The binder covered a patch of short strands and flanking loops on an acetyl-CoA carboxylase zinc finger domain-containing protein from Bacillota. The surface mixed valines, isoleucines, prolines and cysteines with polar and charged side chains.

Target: MKEKQLSLFKLLKFNKNPDKEIPENIHLEKNQLWCPYCSNIVVFVRDKRLGVKKCPICSITINDYWVKKVNHLV

Starting antibody Fv: VH: QVQLQESGPGLVKPSQTLSLTCSFSGFSLDISYISIGWIRQPSGKGLEWLAYITYFGFEFYNPSLKSRLTISKDTSKNQVSLKITSVTAADTAVYFCARVLFNSFEYWGQGTLVTVSS VL: DIQMTQSTSSLSASVGDRVTITCRASQRIHKFLAWYQQKPGKAVKLLIYYASRLHSGVPSRFSGSGSGTDYTLTISSLQQEDFATYFCQQGQGLPFTFGQGTKLEIK

The predicted pose of the binder on its target:
């Protein structure tokens, strides 16, 4: 159960190349992030049950490697 | 100049699959971070977003139609396609494709009317 | 789903008037709000994106403002070619949703 859930999520996420950088003509304001899977500017919204911020379009969490990488987060 | 053009069957019988194609000029799907979306408008009614597909092929669907929708792209033909299965009269509308920018639809095609009728 | 409400379905005005069209979202949309112009037989035209940014080629008499849930489109001096239907659209989350439209009629 646990392994299948994680494996499916990884397959959906890793089957495609995410955006590796923000397009040069995009300027982020405070609280905005580039979602590398949606190719859009979004405001990540905290999930009330889980407490983690997620993209409102695709539900990727703020802890994702590429979300952190393209937005220069620690 | 950026231009998008829809093509579709015009008339489709109920229960059949509706196939639409969006063709582009003035830009290429294989360069830059371009996403393409589909929107429809029934006669005299509002606009309804259907789907969009990103540069890297991530697909996003309106949940109200998700089981019936398939969006795909063919970068070699510079085209994006939308299929809608099991159509009914409620699917009669003008269908638009558009280029996505900043969560908005920056350039739209002229639209193509699809009528679902016996 | 985020619902977008345009409280006015039809509006009449004269050439030269200042016109304001409003749009309300059912929850905060963080300025991810676009305005479109639709004329019969023409492609839909993006006017304003991100609440207040004027799209390329759009006349400067069009402007947008707002934040949170309340947004407005303003035409500072109405021209005859501005006779059209105007839609707002939120881009904060999926599904992307549109207001029902405001038809602007020239007196």
């Amino acid at each position: 159960m646990k392994e299948k859930q994680l494996s499916l999520f990884k397959l959906l996420k890793f089957n495609k190349n995410p955006d590796k950088e923000i397009p040069e003509n995009i300027h982020l304001e405070k609280n905005q992030l580039w979602c590398p899977y949606c190719s859009n500017i979004v405001v990540f919204v905290r999930d009330k049950r889980l407490g983690v911020k997620k993209c409102p379009i695709c539900s990727i969490t703020i802890n994702d490697y590429w979300v952190k990488k393209v937005n220069h987060l620690v | 100049q950026v231009q998008l053009q829809e093509s579709g069957p015009g008339l489709v019988k109920p229960s059949q699959t509706l196939s639409l194609t969006c063709s582009f000029s003035g830009f290429s799907l294989d360069i830059s971070y371009i996403s393409i979306g589909w929107i429809r408008q029934p006669s005299g009614k509002g606009l309804e977003w259907l789907a969009y597909i990103t540069y890297f092929g991530f697909e996003f669907y309106n949940p109200s139609l998700k089981s019936r929708l398939t969006i795909s792209k063919d970068t070699s033909k510079n085209q994006v396609s939308l299929k809608i299965t099991s159509v009914t009269a409620a699917d009669t509308a003008v269908y638009f494709c558009a280029r996505v920018l900043f969560n908005s639809f920056e350039y739209w095609g002229q639209g193509t009317l699809v009528t679902v009728s016996s | 789903d985020i619902q977008m409400t345009q409280s006015t379905s039809s509006l009449s005005a004269s050439v030269g008037d200042r016109v304001t069209i409003t749009c309300r979202a059912s929850q905060r949309i963080h300025k991810f709000l676009a305005w479109y112009q639709q004329k019969p037989g023409k492609a839909v035209k993006l006017l304003i994106y991100y609440a207040s940014r004027l799209h390329s080629g759009v006349p400067s008499r069009f402007s947008g403002s707002g934040s949170g849930t309340d947004y407005t489109l303003t035409i500072s001096s109405l021209q005859q070619e501005d006779f059209a239907t105007y839609f707002c659209q939120q881009g904060q989350g999926l599904p992307f949703t549109f207001g029902q439209g405001t038809k602007l009629e020239i007196k």

Every structure and outcome here was computed, and none was tested experimentally. Numbering is sequential along each chain. Binder residues are marked heavy or light, and all others belong to the target. Each round was compared with the reference, the best design up to that point.

## Round 1

Heavy threonine 54 went to leucine, heavy phenylalanine 102 to lysine and light tyrosine 50 to leucine. The threonine had touched Cys38, the phenylalanine Ile26 and Ile41, and the tyrosine Glu29 and Gln32. Predicted binding was worse than the reference's. No reliable pose emerged, though a charged lysine may have sat poorly among isoleucines.

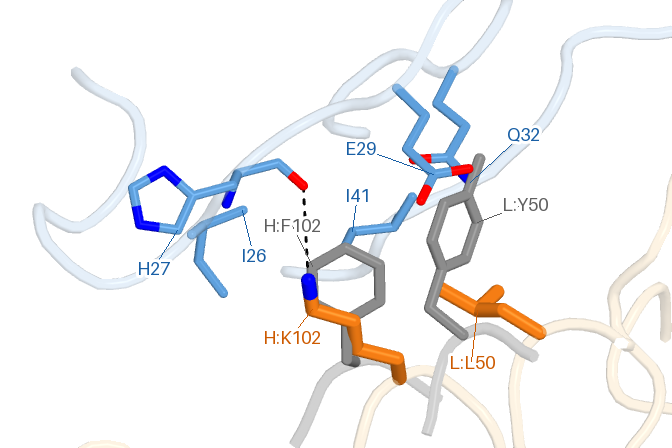
Heavy phenylalanine 102 to lysine and light tyrosine 50 to leucine near Ile26, Gln32 and Ile41, with old side chains gray, new ones orange and target residues blue. The close-ups each come from a single predicted structure, whose polar contacts are dashed; some don't hold up in repeat predictions, and the text doesn't count them.

## Round 2

The swaps were heavy tyrosine 33 to glutamate, light phenylalanine 32 to isoleucine and light phenylalanine 96 to tyrosine. The first site had met Asp19, Glu21 and Pro23, the second Ile41 through Val43, and the third Ile57. The set was likely a setback. Its pose was uncertain, but the acidic loop may have repelled glutamate.

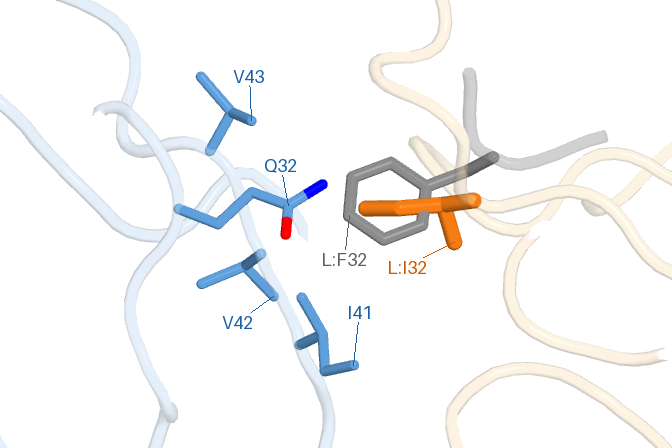
Light phenylalanine 32 to isoleucine beside Ile41, Val42 and Val43.

## Round 3

Heavy glycine 57, hydrogen-bonded to Lys16, became tyrosine, and heavy phenylalanine 60, against Cys38, Ile57 and Cys58, became arginine. Around Ile41, heavy phenylalanine 102 went to asparagine and light phenylalanine 32 to tyrosine. This left a weaker predicted binder. Without a dependable structure, lost hydrophobic packing was only a possible cause.

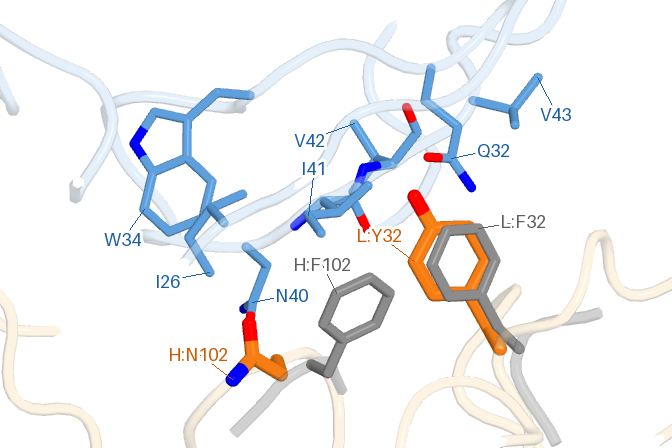
Light phenylalanine 32 to tyrosine and heavy phenylalanine 102 to asparagine around Ile26, Ile41 and Val43.

## Round 4

Heavy tyrosine 33, against Asp19, Glu21 and Pro23, went to isoleucine. Light tyrosine 50, which touched Glu29 and hydrogen-bonded to Gln32, went to asparagine. Computed affinity was neither raised nor lowered appreciably. The isoleucine still met Asp19 and Pro23 while the asparagine only grazed Gln32, suggesting that neither ring was essential. The starting design remained the reference.

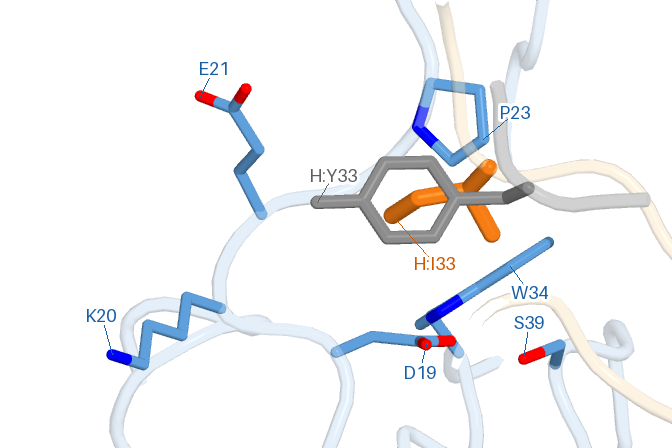
Heavy tyrosine 33 to isoleucine near Asp19, Glu21 and Pro23.

## Round 5

Light glutamine 92, which only brushed Val43, Val45, Pro56 and Ile57, went to phenylalanine. Modelled binding was better than the reference's, and the swap was kept. The ring rested on Val45 and Pro56, and heavy Phe58 gained contact with Asn17 and Pro18. A nonpolar ring probably suited the valine and proline better than an amide had.

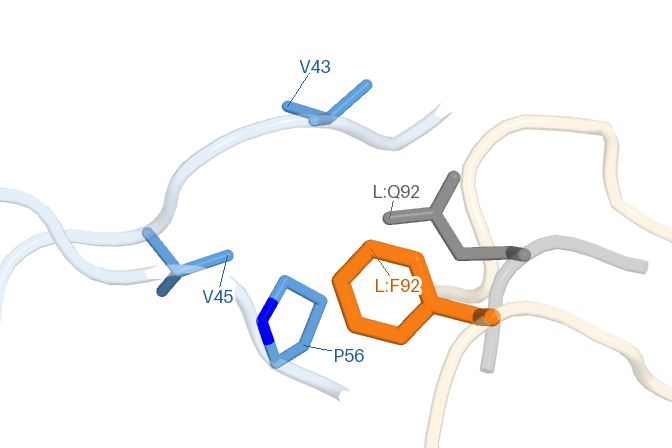
Light glutamine 92 to phenylalanine beside Val43, Val45 and Pro56.

## Round 6

Heavy tyrosine 52, hydrogen-bonded to Asn40 and the Cys38 backbone, became valine, and heavy phenylalanine 58, against Lys16 through Pro18 and Tyr37, became methionine. Heavy tyrosine 61, without lasting contact, went to glutamate, and light histidine 30, on Val43, to leucine. This was likely a large setback. The binder could not be placed reliably, perhaps because valine cannot supply the tyrosine's hydrogen bonds.

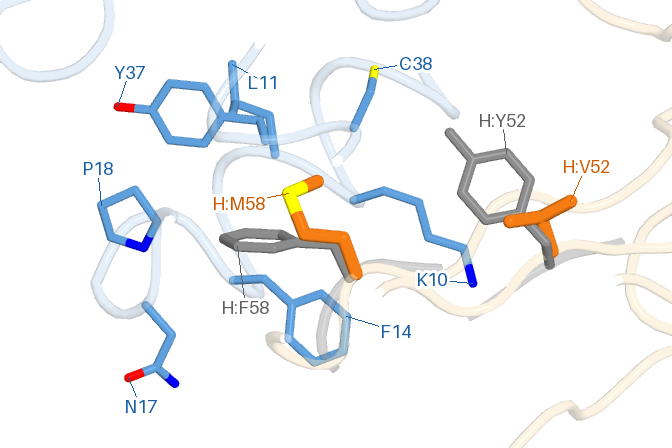
Heavy phenylalanine 58 to methionine and heavy tyrosine 52 to valine near Pro18, Tyr37 and Cys38.

## Round 7

Heavy tyrosine 55 and heavy phenylalanine 56 both went to lysine. Only the phenylalanine had steady contacts, with Asn17, Pro18 and Asp19. The pair left a stronger predicted binder, which became the reference. Heavy Lys56 lay against Asn17 and Pro18, while heavy Tyr33 lost Glu21. Positive charge may have complemented Asp19 and Glu21, although no salt bridge appeared.

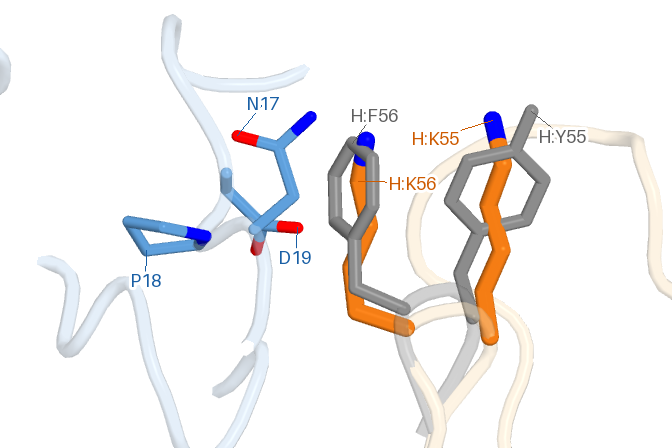
Heavy tyrosine 55 and heavy phenylalanine 56, each to lysine, with Asn17, Pro18 and Asp19.

## Round 8

Heavy glycine 57, whose backbone bonded to Lys16, became tyrosine, and heavy phenylalanine 58, on Lys16, Pro18 and Tyr37, became valine. Heavy asparagine 103, hydrogen-bonded to Asn40 and the Ile41 backbone, became glutamate. Expected affinity was sharply lowered. No trustworthy pose resulted, but valine has less reach than phenylalanine and glutamate lacks asparagine's amide donor, so either could have contributed.

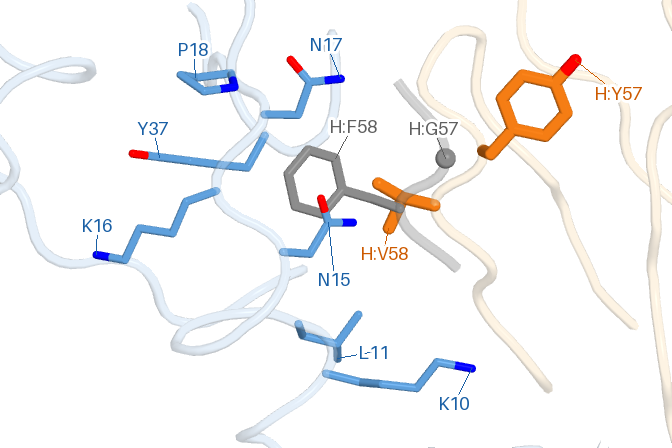
Heavy phenylalanine 58 to valine and heavy glycine 57 to tyrosine near Lys16, Pro18 and Tyr37.

## Round 9

Heavy valine 100, grazing Asn40, and light leucine 94, on Ile57, both went to isoleucine. Heavy phenylalanine 102, which touched Ile41 and bonded through its backbone to Asn40, went to alanine. Predicted binding surpassed the reference's, and all three were carried forward.

Light Ile94 stayed on Ile57, while heavy Ile100 and heavy Ala102 only skimmed Asn40. Heavy Tyr33 lost Trp34, heavy Lys56 loosened from Pro18, and heavy Asn103 lost its side-chain bond to Asn40. These contacts did not explain the gain.

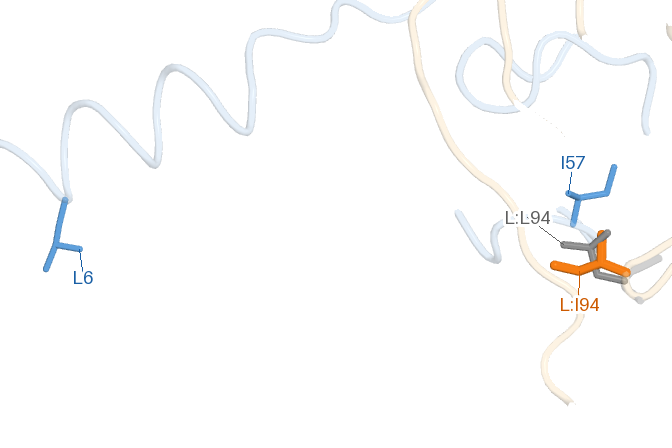
Light leucine 94 to isoleucine with Leu6 and Ile57.

## Round 10

Heavy tyrosine 52, bonded to Cys38 and Asn40, became isoleucine, and light arginine 53, salt-bridged to Glu29, became lysine. Light phenylalanine 92, on Val45 and Pro56, went to tyrosine, and light isoleucine 94, on Ile57, to valine. Together they were likely a major setback. The pose was unresolved, and losing heavy Tyr52 was again a plausible cause.

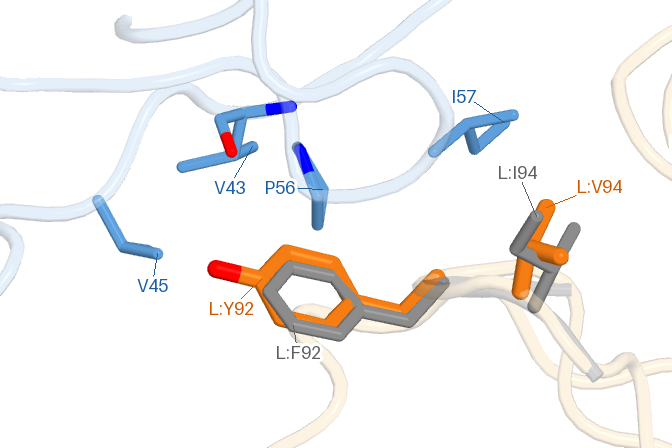
Light phenylalanine 92 to tyrosine and light isoleucine 94 to valine, overlaid on the earlier pose near Val45, Pro56 and Ile57.

## Round 11

Heavy leucine 101, with no consistent target contact, went to tyrosine. This left an about equally good predicted binder, and the reference stood. The tyrosine hydrogen-bonded to the Asn25 backbone and leaned on Ile26. The cost of taking polar groups out of water may have offset these contacts.

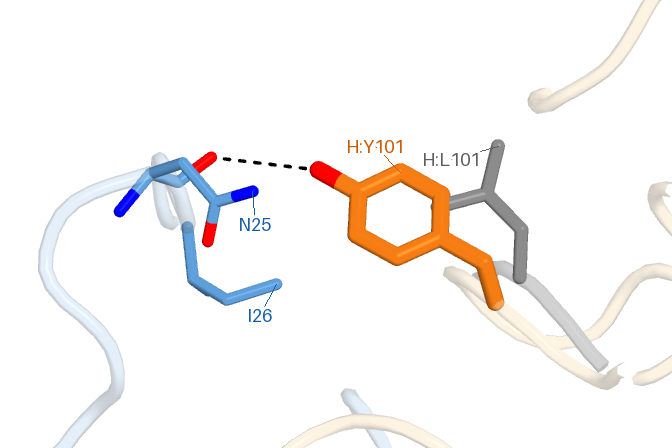
Heavy leucine 101 to tyrosine beside Asn25 and Ile26.

## Round 12

Heavy tyrosine 33, on Pro23, and heavy serine 35, brushing Ser39, both became phenylalanine. Heavy isoleucine 100, grazing Asn40, went to leucine, and light phenylalanine 92, on Val45 and Pro56, to tyrosine. Computed affinity fell far below the reference's.

Heavy Phe33 met Pro23, Asn25 and Trp34, heavy Phe35 met Ser39, heavy Leu100 had no steady partner, and light Tyr92 kept the old contacts. Heavy Lys56 gained bonds to the target's backbone, but heavy Tyr52 lost its Cys38 bond, heavy Thr54 left Ser39 and light Phe96 left Ile57. Bulk at heavy 35 may have disturbed the central fit.

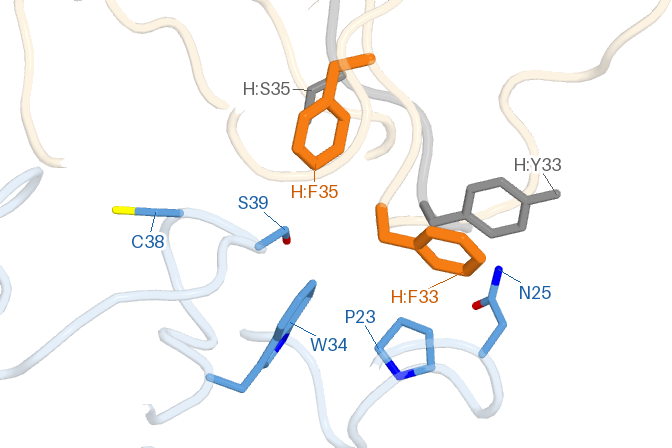
Heavy tyrosine 33 and heavy serine 35, each to phenylalanine, near Pro23, Trp34 and Ser39.

## Round 13

Heavy tyrosine 33, on Pro23, went to methionine, and light arginine 53, paired with Glu29, to tyrosine. Heavy tyrosine 52, bonded to Cys38 and Asn40, became glutamine, and heavy asparagine 103, bonded to Asn40 and Ile41, became lysine. Modelled binding was far worse than the reference's. No convincing pose remained, possibly because several polar pairings were disrupted together.

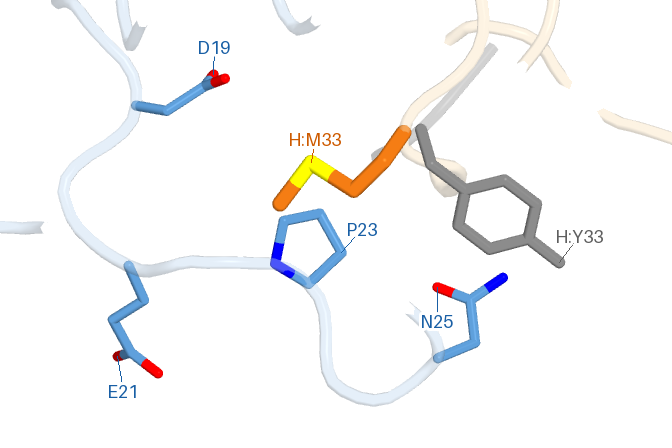
Heavy tyrosine 33 to methionine, overlaid on the earlier pose near Asp19, Glu21 and Pro23.

## Round 14

Heavy lysine 56, by then only skimming Lys16 through Asp19, went to glutamate, and light phenylalanine 92, on Val45 and Pro56, to valine. The pair was likely a setback. Heavy Glu56 touched Asn17 and light Val92 scarcely reached Pro56, while heavy Thr54 lost Ser39 and light Arg53 lost its salt bridge. Shorter reach, negative charge near Asp19, or both could have been responsible.

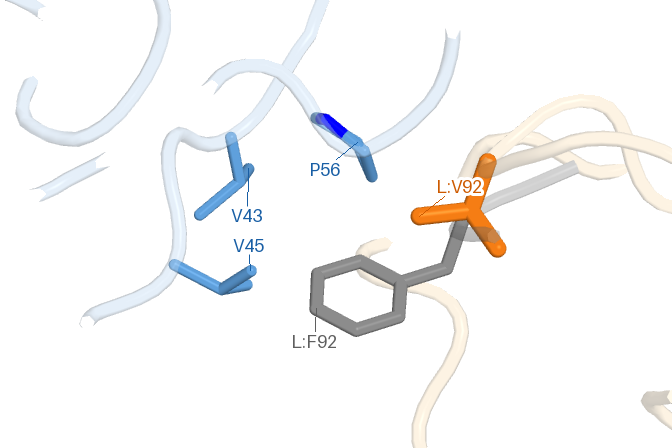
Light phenylalanine 92 to valine beside Val43, Val45 and Pro56.

## Round 15

Light histidine 55, which made no lasting target contact, went to glutamine. The swap left a binder of similar predicted strength and was not kept. Heavy Tyr33 regained Trp34, but the glutamine found no partner either, which probably explained the neutral result.

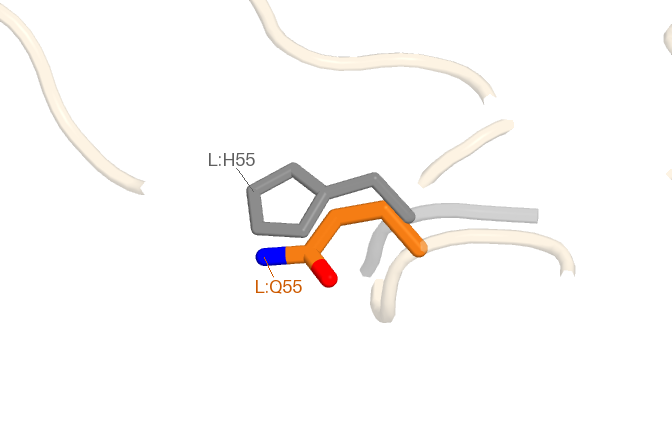
Light histidine 55 to glutamine, with no target residue near enough to draw.

## Round 16

Heavy tyrosine 33, on Pro23, went to glycine, and heavy leucine 101, without steady contact, to tyrosine. Light histidine 30, on Val43, became phenylalanine, and light glycine 93, brushing Pro56 and Ile57, became serine. Predicted affinity was raised, and all four swaps were kept.

Light Phe30 spanned Val43 and Val45, and light Ser93 settled against Pro56. Heavy Gly33 only grazed Pro23 and Trp34, heavy Ser32 took up Pro23, and heavy Tyr101 again engaged Asn25 and Ile26. Since that tyrosine alone had been neutral, the gain probably needed other swaps, perhaps through fuller coverage of Val45 and Pro56.

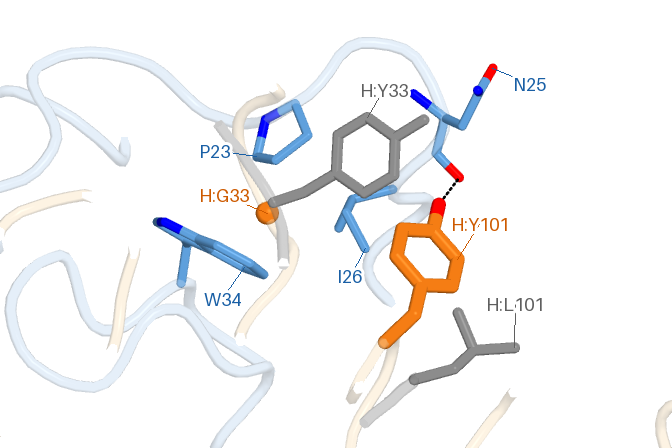
Heavy tyrosine 33 to glycine and heavy leucine 101 to tyrosine near Pro23, Asn25, Ile26 and Trp34.

## The design and its target

The best design overall combined the swaps of rounds 5, 7, 9 and 16: VH: QVQLQESGPGLVKPSQTLSLTCSFSGFSLDISGISIGWIRQPSGKGLEWLAYITKKGFEFYNPSLKSRLTISKDTSKNQVSLKITSVTAADTAVYFCARIYANSFEYWGQGTLVTVSS VL: DIQMTQSTSSLSASVGDRVTITCRASQRIFKFLAWYQQKPGKAVKLLIYYASRLHSGVPSRFSGSGSGTDYTLTISSLQQEDFATYFCQQGFSIPFTFGQGTKLEIK

It was predicted to bind far better than the start, with moderate confidence in its modelled interface.

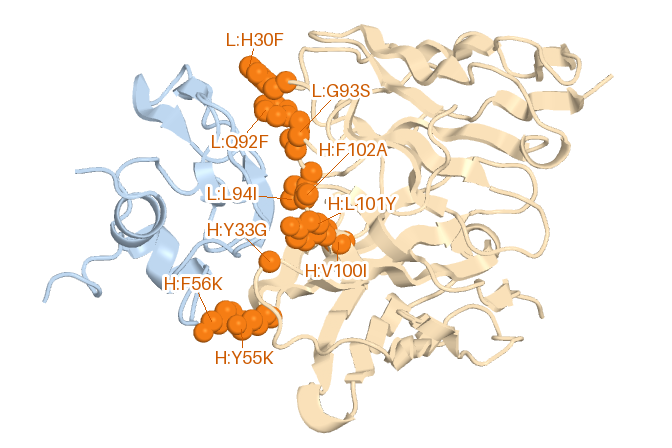
The whole final complex, with the target pale blue, the binder pale orange and side chains that differ from the start as orange spheres.

The predictions favored a hydrogen-bonded center flanked by hydrophobic packing. Heavy Tyr52 and heavy Asn103 bonded to the backbone of Cys38 and Ile41, respectively. Around them, heavy Phe58 covered the Lys16 loop and Tyr37, heavy Phe60 the cysteines and Ile57, and light Phe32 the stretch from Ile41 to Val43. Every round that replaced one of these fared worse, though always with other swaps present.

The clearest single gain came from phenylalanine at light 92, over Val45 and Pro56. Lysines at heavy 55 and 56, alanine at heavy 102 and phenylalanine at light 30 were supported only in combination, and heavy 33 did not need a ring. On similarly combined evidence, the predictions favored keeping nonpolar light 94 and 96 on Ile57 and light Arg53 opposite Glu29, while avoiding glutamate at heavy 33 or 56, bulky rings at heavy 35 or 57, and tyrosine or valine at light 92.